Side-chain changes in a nanobody directed at a Streptomyces bL12 domain protein

The target was the large ribosomal subunit protein bL12 C-terminal domain-containing protein from Streptomyces.

Target sequence: MEEPDFAVVLTGWAGDSRREVIGVLRAVTGLSAWRSALLLSAAPAPVVEEVPFETAVRAAASLRAAGAGADVVCGWCARTLPPDGRPLSPGPCASRHWSAADCRASRSRGAARQARAPERPSCEG

Starting nanobody, numbered sequentially along the chain: EVKLVESGGGLVQPGGSLRLSCAASGRSFRSYFFGWYRQTPGKQRDLVAGIDTYGDAFYGDSVKGRFTISRDNTKNTVYLQMNSLKPEDTAVYYCAAVRLIVGTMEFQYYWGQGTQVTVSS

Every structure and binding outcome here came from computed predictions, not from measurement.

Round 1. Binder Gly50 was changed to Leu and Tyr54 to Asn, both in CDR2. Gly50 had grazed target Trp34, and Tyr54 had rested against target Arg18. In predicted binding, the pair was a regression from the starting design, which remained the incumbent. Leu50 pressed on target Trp34, as did binder Val98, but the framework lost both the Tyr37 hydrogen bond and the Leu47 packing to that ring. Asn54 hardly reached Arg18. The leucine may have crowded the tryptophan away from the framework, although the loss of the ring at position 54 could also have contributed.

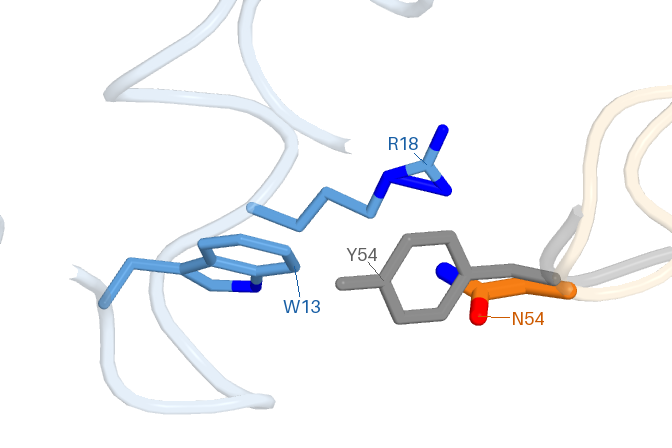
Binder Tyr54 to Asn near target Trp13 and Arg18, with the old binder laid onto the new pose, the old side chain gray, the new one orange and target residues blue. Here and below, any dashes link polar atoms that lie close in one sampled model; the text counts only contacts that most of the models share.

Round 2. Binder Phe33 was changed to Tyr, Phe58 to Ser and Tyr109 to Phe. Phe33 in CDR1 had lain against the helical target residues Trp34, Ala37, Leu38 and Ser41. Phe58 in CDR2 had covered target Ala33, Trp34 and Ala37, and Tyr109 in CDR3 had hydrogen-bonded to target Arg35. With these changes, the modelled complex seemed far more loosely bound, and the incumbent stayed. No reliable pose emerged. Serine would offer little nonpolar surface and phenylalanine lacks the tyrosine hydroxyl, but no single change could be blamed.

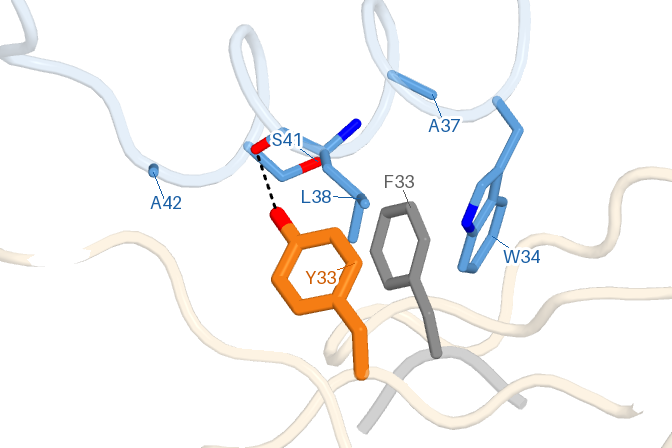
Binder Phe33 to Tyr beside target Trp34, Ala37, Leu38, Ser41 and Ala42.

Round 3. Binder Phe33 was changed to Asp, Asp52 to Trp and Tyr109 to Gln. Phe33 had covered the target helix around Leu38, Asp52 in CDR2 had formed a salt bridge with target Arg18, and Tyr109 had hydrogen-bonded to target Arg35. The changes severely compromised predicted affinity and were dropped. The variant could not be placed with confidence. Removing a salt bridge and setting a carboxylate against a largely nonpolar surface were both plausible costs.

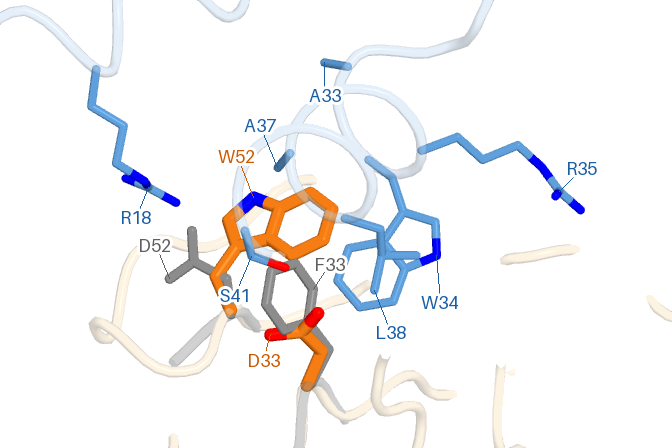
Binder Phe33 to Asp and Asp52 to Trp, laid onto the earlier design's pose, with target residues including Arg18, Trp34 and Leu38.

Round 4. Binder Phe33 was changed to Ile and Val98 to Leu. Phe33 had touched target Trp34, Ala37, Leu38 and Ser41, while Val98 in CDR3 had met Leu38. The variant's computed affinity decreased relative to the incumbent, which was retained. Leu98 still met Leu38, and Ile33 kept its predecessor's partners except Ala37. A side chain branched close to the backbone may have fitted this helix less well than a flat ring, though its effect was not separated from that of the larger Leu98.

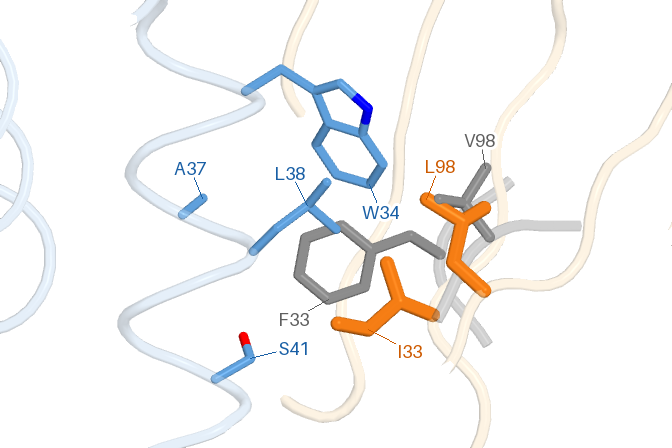
Binder Phe33 to Ile and Val98 to Leu beside target Trp34, Ala37, Leu38 and Ser41.

Round 5. Binder Gly35 in CDR1 was changed to Pro, Gly50 to Lys and Val98 to Leu. Both glycines had lightly touched target Trp34, and Val98 had rested on target Leu38. Predicted binding suffered greatly, and the incumbent stood. There was no dependable pose to inspect. The glycines may have left room for the tryptophan that larger residues would fill, and proline could also have distorted the nanobody backbone.

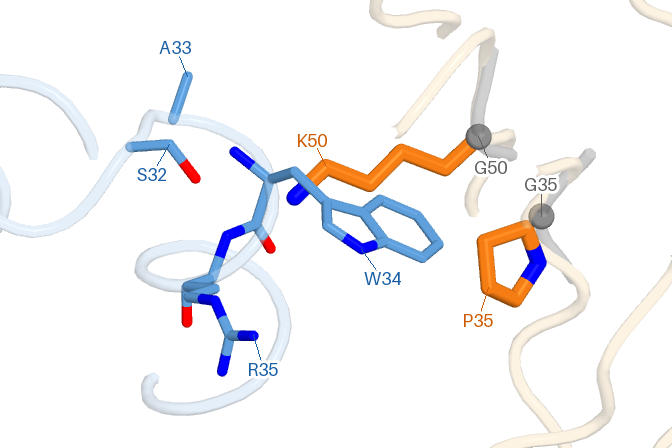
Binder Gly50 to Lys and Gly35 to Pro, laid onto the earlier design's pose, with target Ser32, Ala33, Trp34 and Arg35.

Round 6. Binder Tyr54 was changed to His and Phe107 to Ser. Tyr54 had lain against target Arg18, and Phe107 in CDR3 against target Arg35 and Leu38. Modelled binding showed essentially no change from the incumbent, and the pair was not adopted. His54 kept the packing on Arg18 and added a hydrogen bond to it. Ser107 only brushed Arg35 and Leu38, while binder Leu100 gained contact with Leu38. The gains may have offset the loss, or neither change may have mattered much.

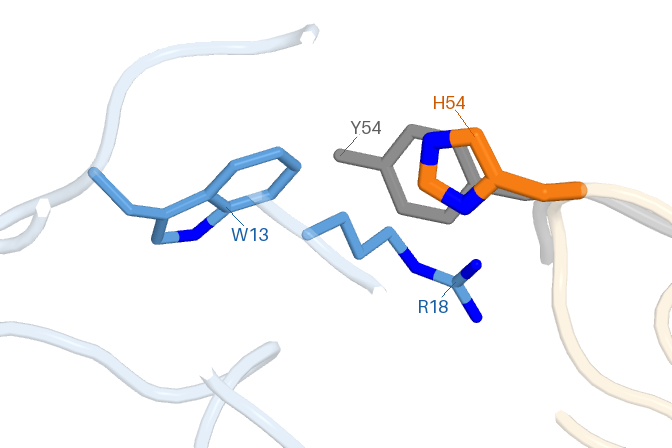
Binder Tyr54 to His beside target Trp13 and Arg18.

Round 7. Binder Tyr54 was changed to Trp and Met105 to Val. Tyr54 had contacted target Arg18, and Met105 in CDR3 had stretched along the target strand at Pro46, Val47 and Glu49. With these changes, the predicted complex seemed about as tightly bound, so the incumbent remained. Trp54 reached target Trp13 as well as Arg18, whereas Val105 merely grazed target Ala45. The broader ring possibly compensated for the lost strand contacts.

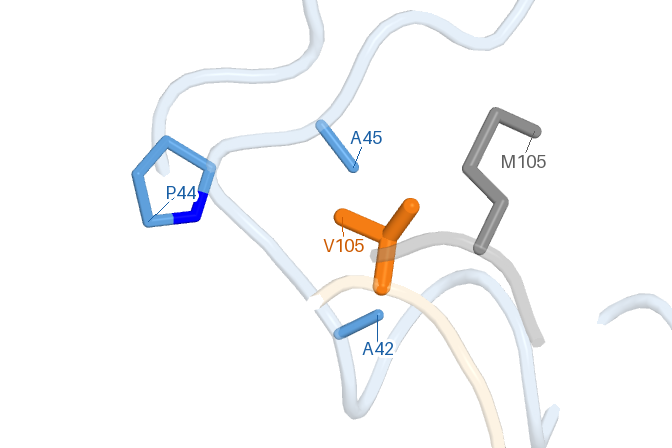
Binder Met105 to Val near target Ala42, Pro44 and Ala45, with the old binder laid onto the new pose.

Round 8. Binder Asp52 was changed to Trp, Leu100 to Val and Phe107 to Tyr. Asp52 had paired with target Arg18, Leu100 in CDR3 had touched target Ala42, and Phe107 had covered target Arg35 and Leu38. The combination sharply compromised expected affinity and was discarded. No trustworthy pose was obtained. Asp52 to Trp had also been present in round 3, which cast suspicion on replacing that small acid with a bulky ring, although neither round isolated it.

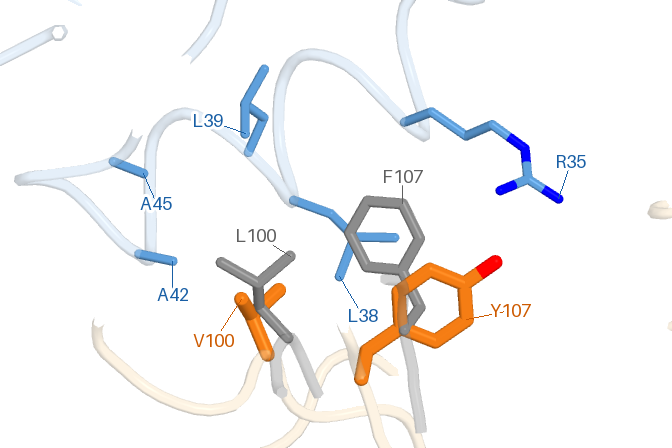
Binder Phe107 to Tyr and Leu100 to Val, laid onto the earlier design's pose, with target Arg35, Leu38, Leu39, Ala42 and Ala45.

Round 9. Binder Phe33 was changed to Ile and Phe58 to Val. Both rings had contacted target Trp34 and Ala37 along with neighbouring helical residues. The variant's predicted affinity fell far below that of the incumbent, which was kept. Its placement on the target was uncertain. The drop exceeded that in round 4, which also carried Ile33. Together with round 2, this suggested that position 58 needed a ring to cover the helix.

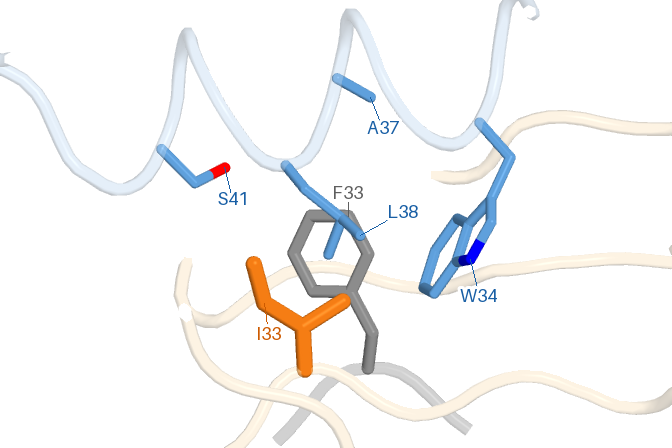
Binder Phe33 to Ile beside target Trp34, Ala37, Leu38 and Ser41.

Round 10. Binder Phe34 in CDR1 was changed to Ile and Phe58 to Tyr. Phe34 had made only marginal contact with target Trp34, while Phe58 had covered target Ala33, Trp34 and Ala37. Predicted binding improved, and the variant became the incumbent. Tyr58 preserved the ring's packing and added a hydrogen bond to target Arg18, while Ile34 remained marginal. The new bond was the most visible explanation, but an indirect effect of Ile34 could not be excluded.

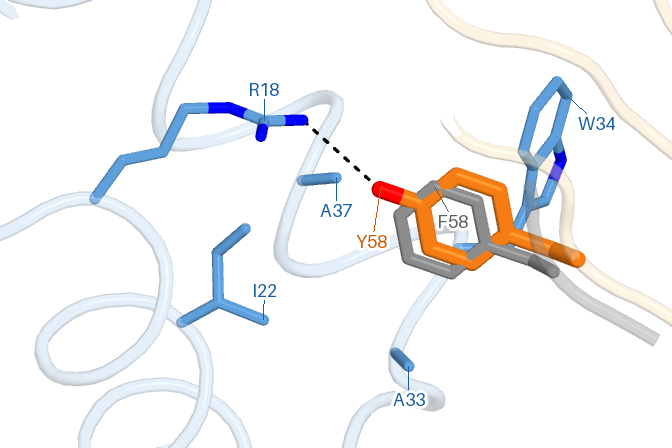
Binder Phe58 to Tyr beside target Arg18, Ile22, Ala33, Trp34 and Ala37.

Round 11. Binder Phe33 was changed to Thr and Leu100 to Ile. In the new incumbent, Phe33 had met target Trp34, Ala37, Leu38 and Ser41, and Leu100 had met target Leu39 and Ala42. The pair was a regression in computed binding and was not carried forward. Ile100 kept the same partners, but Thr33 lost Ala37 and Ser41, and binder Met105 lost target Glu49. Threonine branches like isoleucine and may likewise have suited position 33 poorly, giving up packing with nothing gained elsewhere.

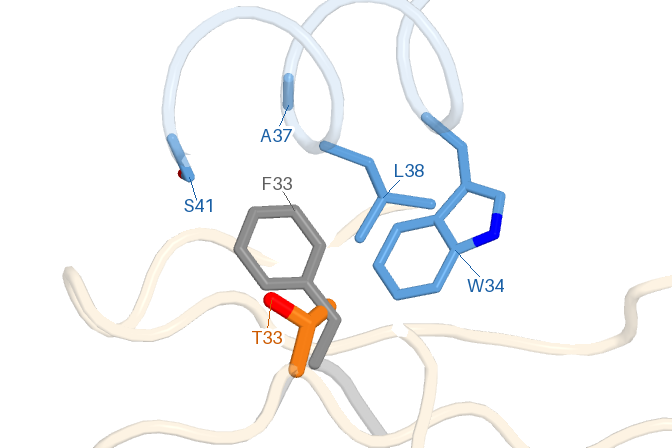
Binder Phe33 to Thr beside target Trp34, Ala37, Leu38 and Ser41.

Round 12. Binder Asp52 was changed to Gln and Tyr54 to Arg. Asp52 had formed its salt bridge with target Arg18, and Tyr54 had rested on target Trp13 and Arg18. With these changes, the modelled complex seemed much more loosely bound, and the incumbent was unchanged. The prediction gave no settled pose. Removing a negative charge and adding a positive one probably made CDR2 a poor partner for the target arginine.

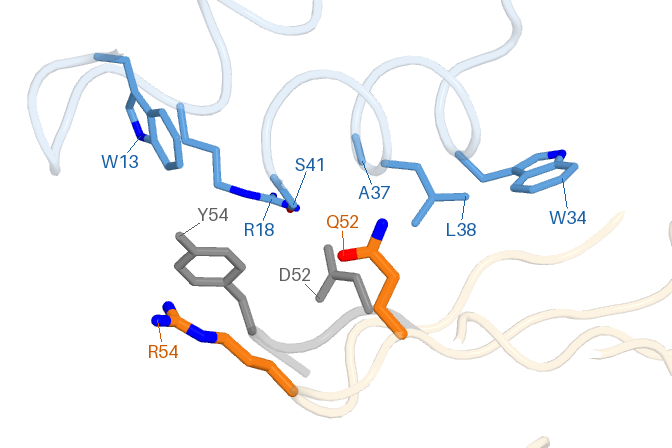
Binder Asp52 to Gln and Tyr54 to Arg, with target residues including Trp13, Arg18 and Trp34.

Round 13. Binder Phe33 was changed to Ile, Gly103 to Ser and Met105 to Leu. Phe33 had covered the target helix, Gly103 in CDR3 had skimmed target Pro46, and Met105 had lain along target Pro46, Val47 and Glu49. The changes heavily compromised predicted affinity and were rejected. Ile33 again lost target Ala37, Ser103 made no lasting contact, and Leu105 retained only Pro46. Poorer fits at helix and strand may have added up, although the contacts did not fully explain so large a drop.

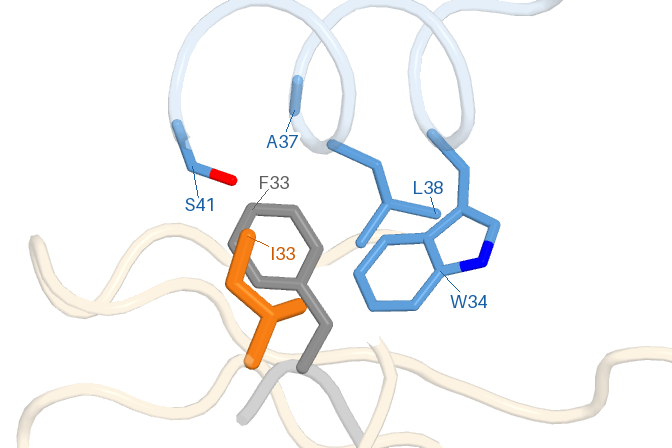
Binder Phe33 to Ile with target Trp34, Ala37, Leu38 and Ser41.

Round 14. Binder Ser31 was changed to Arg and Phe33 to Gly, both in CDR1. Ser31 had made no stable contact, whereas Phe33 had lain against target Trp34, Ala37, Leu38 and Ser41. The variant's computed affinity increased relative to the incumbent, which it replaced. Arg31 found no steady partner, and Gly33 only grazed Trp34 and Leu38. Elsewhere, binder Thr53 gained a hydrogen bond to target Ser41 and binder Phe107 reached target Leu31, while binder Tyr58 lost its hydrogen bond to target Arg18. Removing the side chain entirely may have let the helix settle into a new fit that isoleucine and threonine obstructed, though Gly33 was not tested alone.

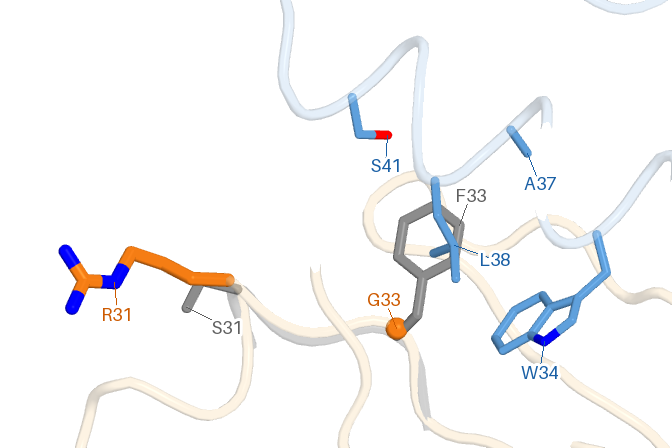
Binder Phe33 to Gly and Ser31 to Arg with target Trp34, Ala37, Leu38 and Ser41.

Round 15. Binder Arg31 was changed back to Ser, Leu100 to Phe and Gly103 to Ser. Arg31 had lacked a steady partner, Leu100 had touched target Leu39 and Ala42, and Gly103 had skimmed target Pro46. Modelled binding improved, and all three changes passed into the incumbent. Phe100 kept the leucine's contacts and extended to target Ala45, while neither serine engaged the target steadily. Binder Val102 gained packing on target Ala45 and Pro46, and binder Met105 lost target Val47. Wider nonpolar coverage by CDR3 was the likely reason, though the changes were not separated. The result also suggested that Arg31 had been dispensable.

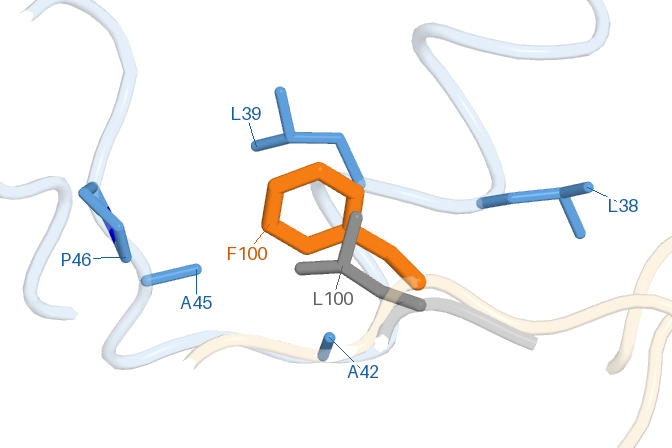
Binder Leu100 to Phe beside target Leu38, Leu39, Ala42, Ala45 and Pro46.

Round 16. Binder Val98 was changed to Glu and Met105 to Phe. Val98 had rested on target Trp34 and Leu38, and Met105 on target Pro46, Val48 and Glu49. In predicted binding, the pair was a regression from the incumbent and was set aside. Glu98 kept the packing and added a hydrogen bond to Trp34 and a salt bridge with target Arg35, while Phe105 added target Val47. These richer contacts did not explain the result. One possibility was that burying a carboxylate at a nonpolar site cost more than its new bonds returned.

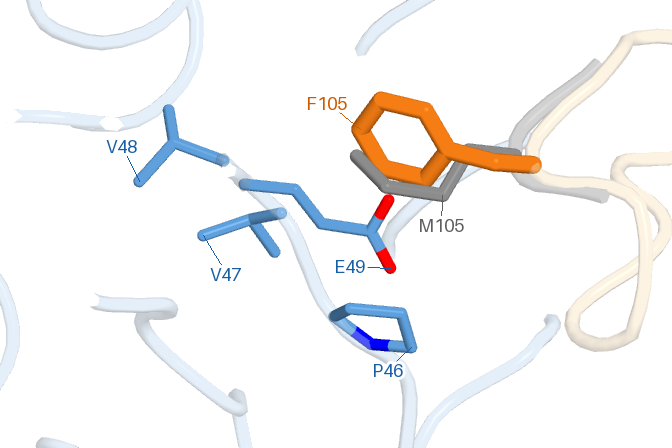
Binder Met105 to Phe beside target Pro46, Val47, Val48 and Glu49.

The best design overall came from round 15. It carried Phe33 to Gly, Phe34 to Ile, Phe58 to Tyr, Leu100 to Phe and Gly103 to Ser. Its predicted binding was far better than that of the starting nanobody, and its interface was modelled with confidence.

Final sequence: EVKLVESGGGLVQPGGSLRLSCAASGRSFRSYGIGWYRQTPGKQRDLVAGIDTYGDAYYGDSVKGRFTISRDNTKNTVYLQMNSLKPEDTAVYYCAAVRFIVSTMEFQYYWGQGTQVTVSS

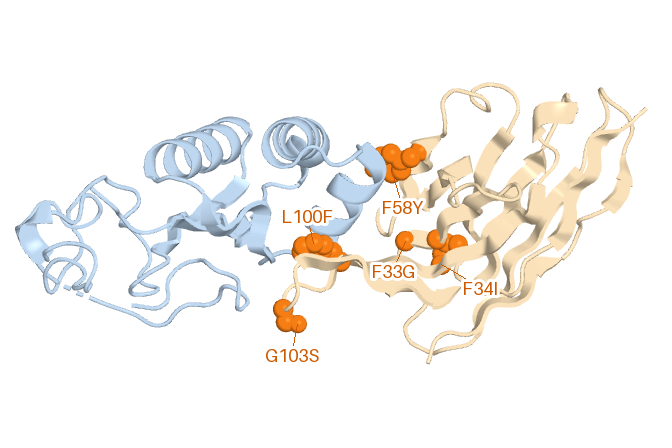
The whole final complex, with the target pale blue, the binder pale orange and the side chains that differ from the start as orange spheres.

The predictions favored a binder that surrounded target Trp34 and Leu38 without crowding them. Framework Tyr37 hydrogen-bonded to the tryptophan, and binder Leu47, Tyr58 and Val98 packed around it. The preferred designs had an aromatic ring at binder position 58, valine at 98 and glycine at 33, 35 and 50. Around target Arg18, they kept the acidic binder residues Asp52 and Asp56, with a ring at 54, where histidine and tryptophan also appeared tolerable. Binder Thr53 and Tyr109 supplied hydrogen bonds to target Ser41 and Arg35, respectively. A nonpolar CDR3 completed the interface, with Phe100, Val102 and Met105 running from the target helix onto the strand and Phe107 covering target Leu31, Arg35 and Leu38.

The predictions disfavored variants that lost the acid at binder position 52 or the ring at 58, filled the space at 35 or 50, placed isoleucine or threonine at 33, or put a charge at 98. Because every round combined changes, each of these preferences remained an inference.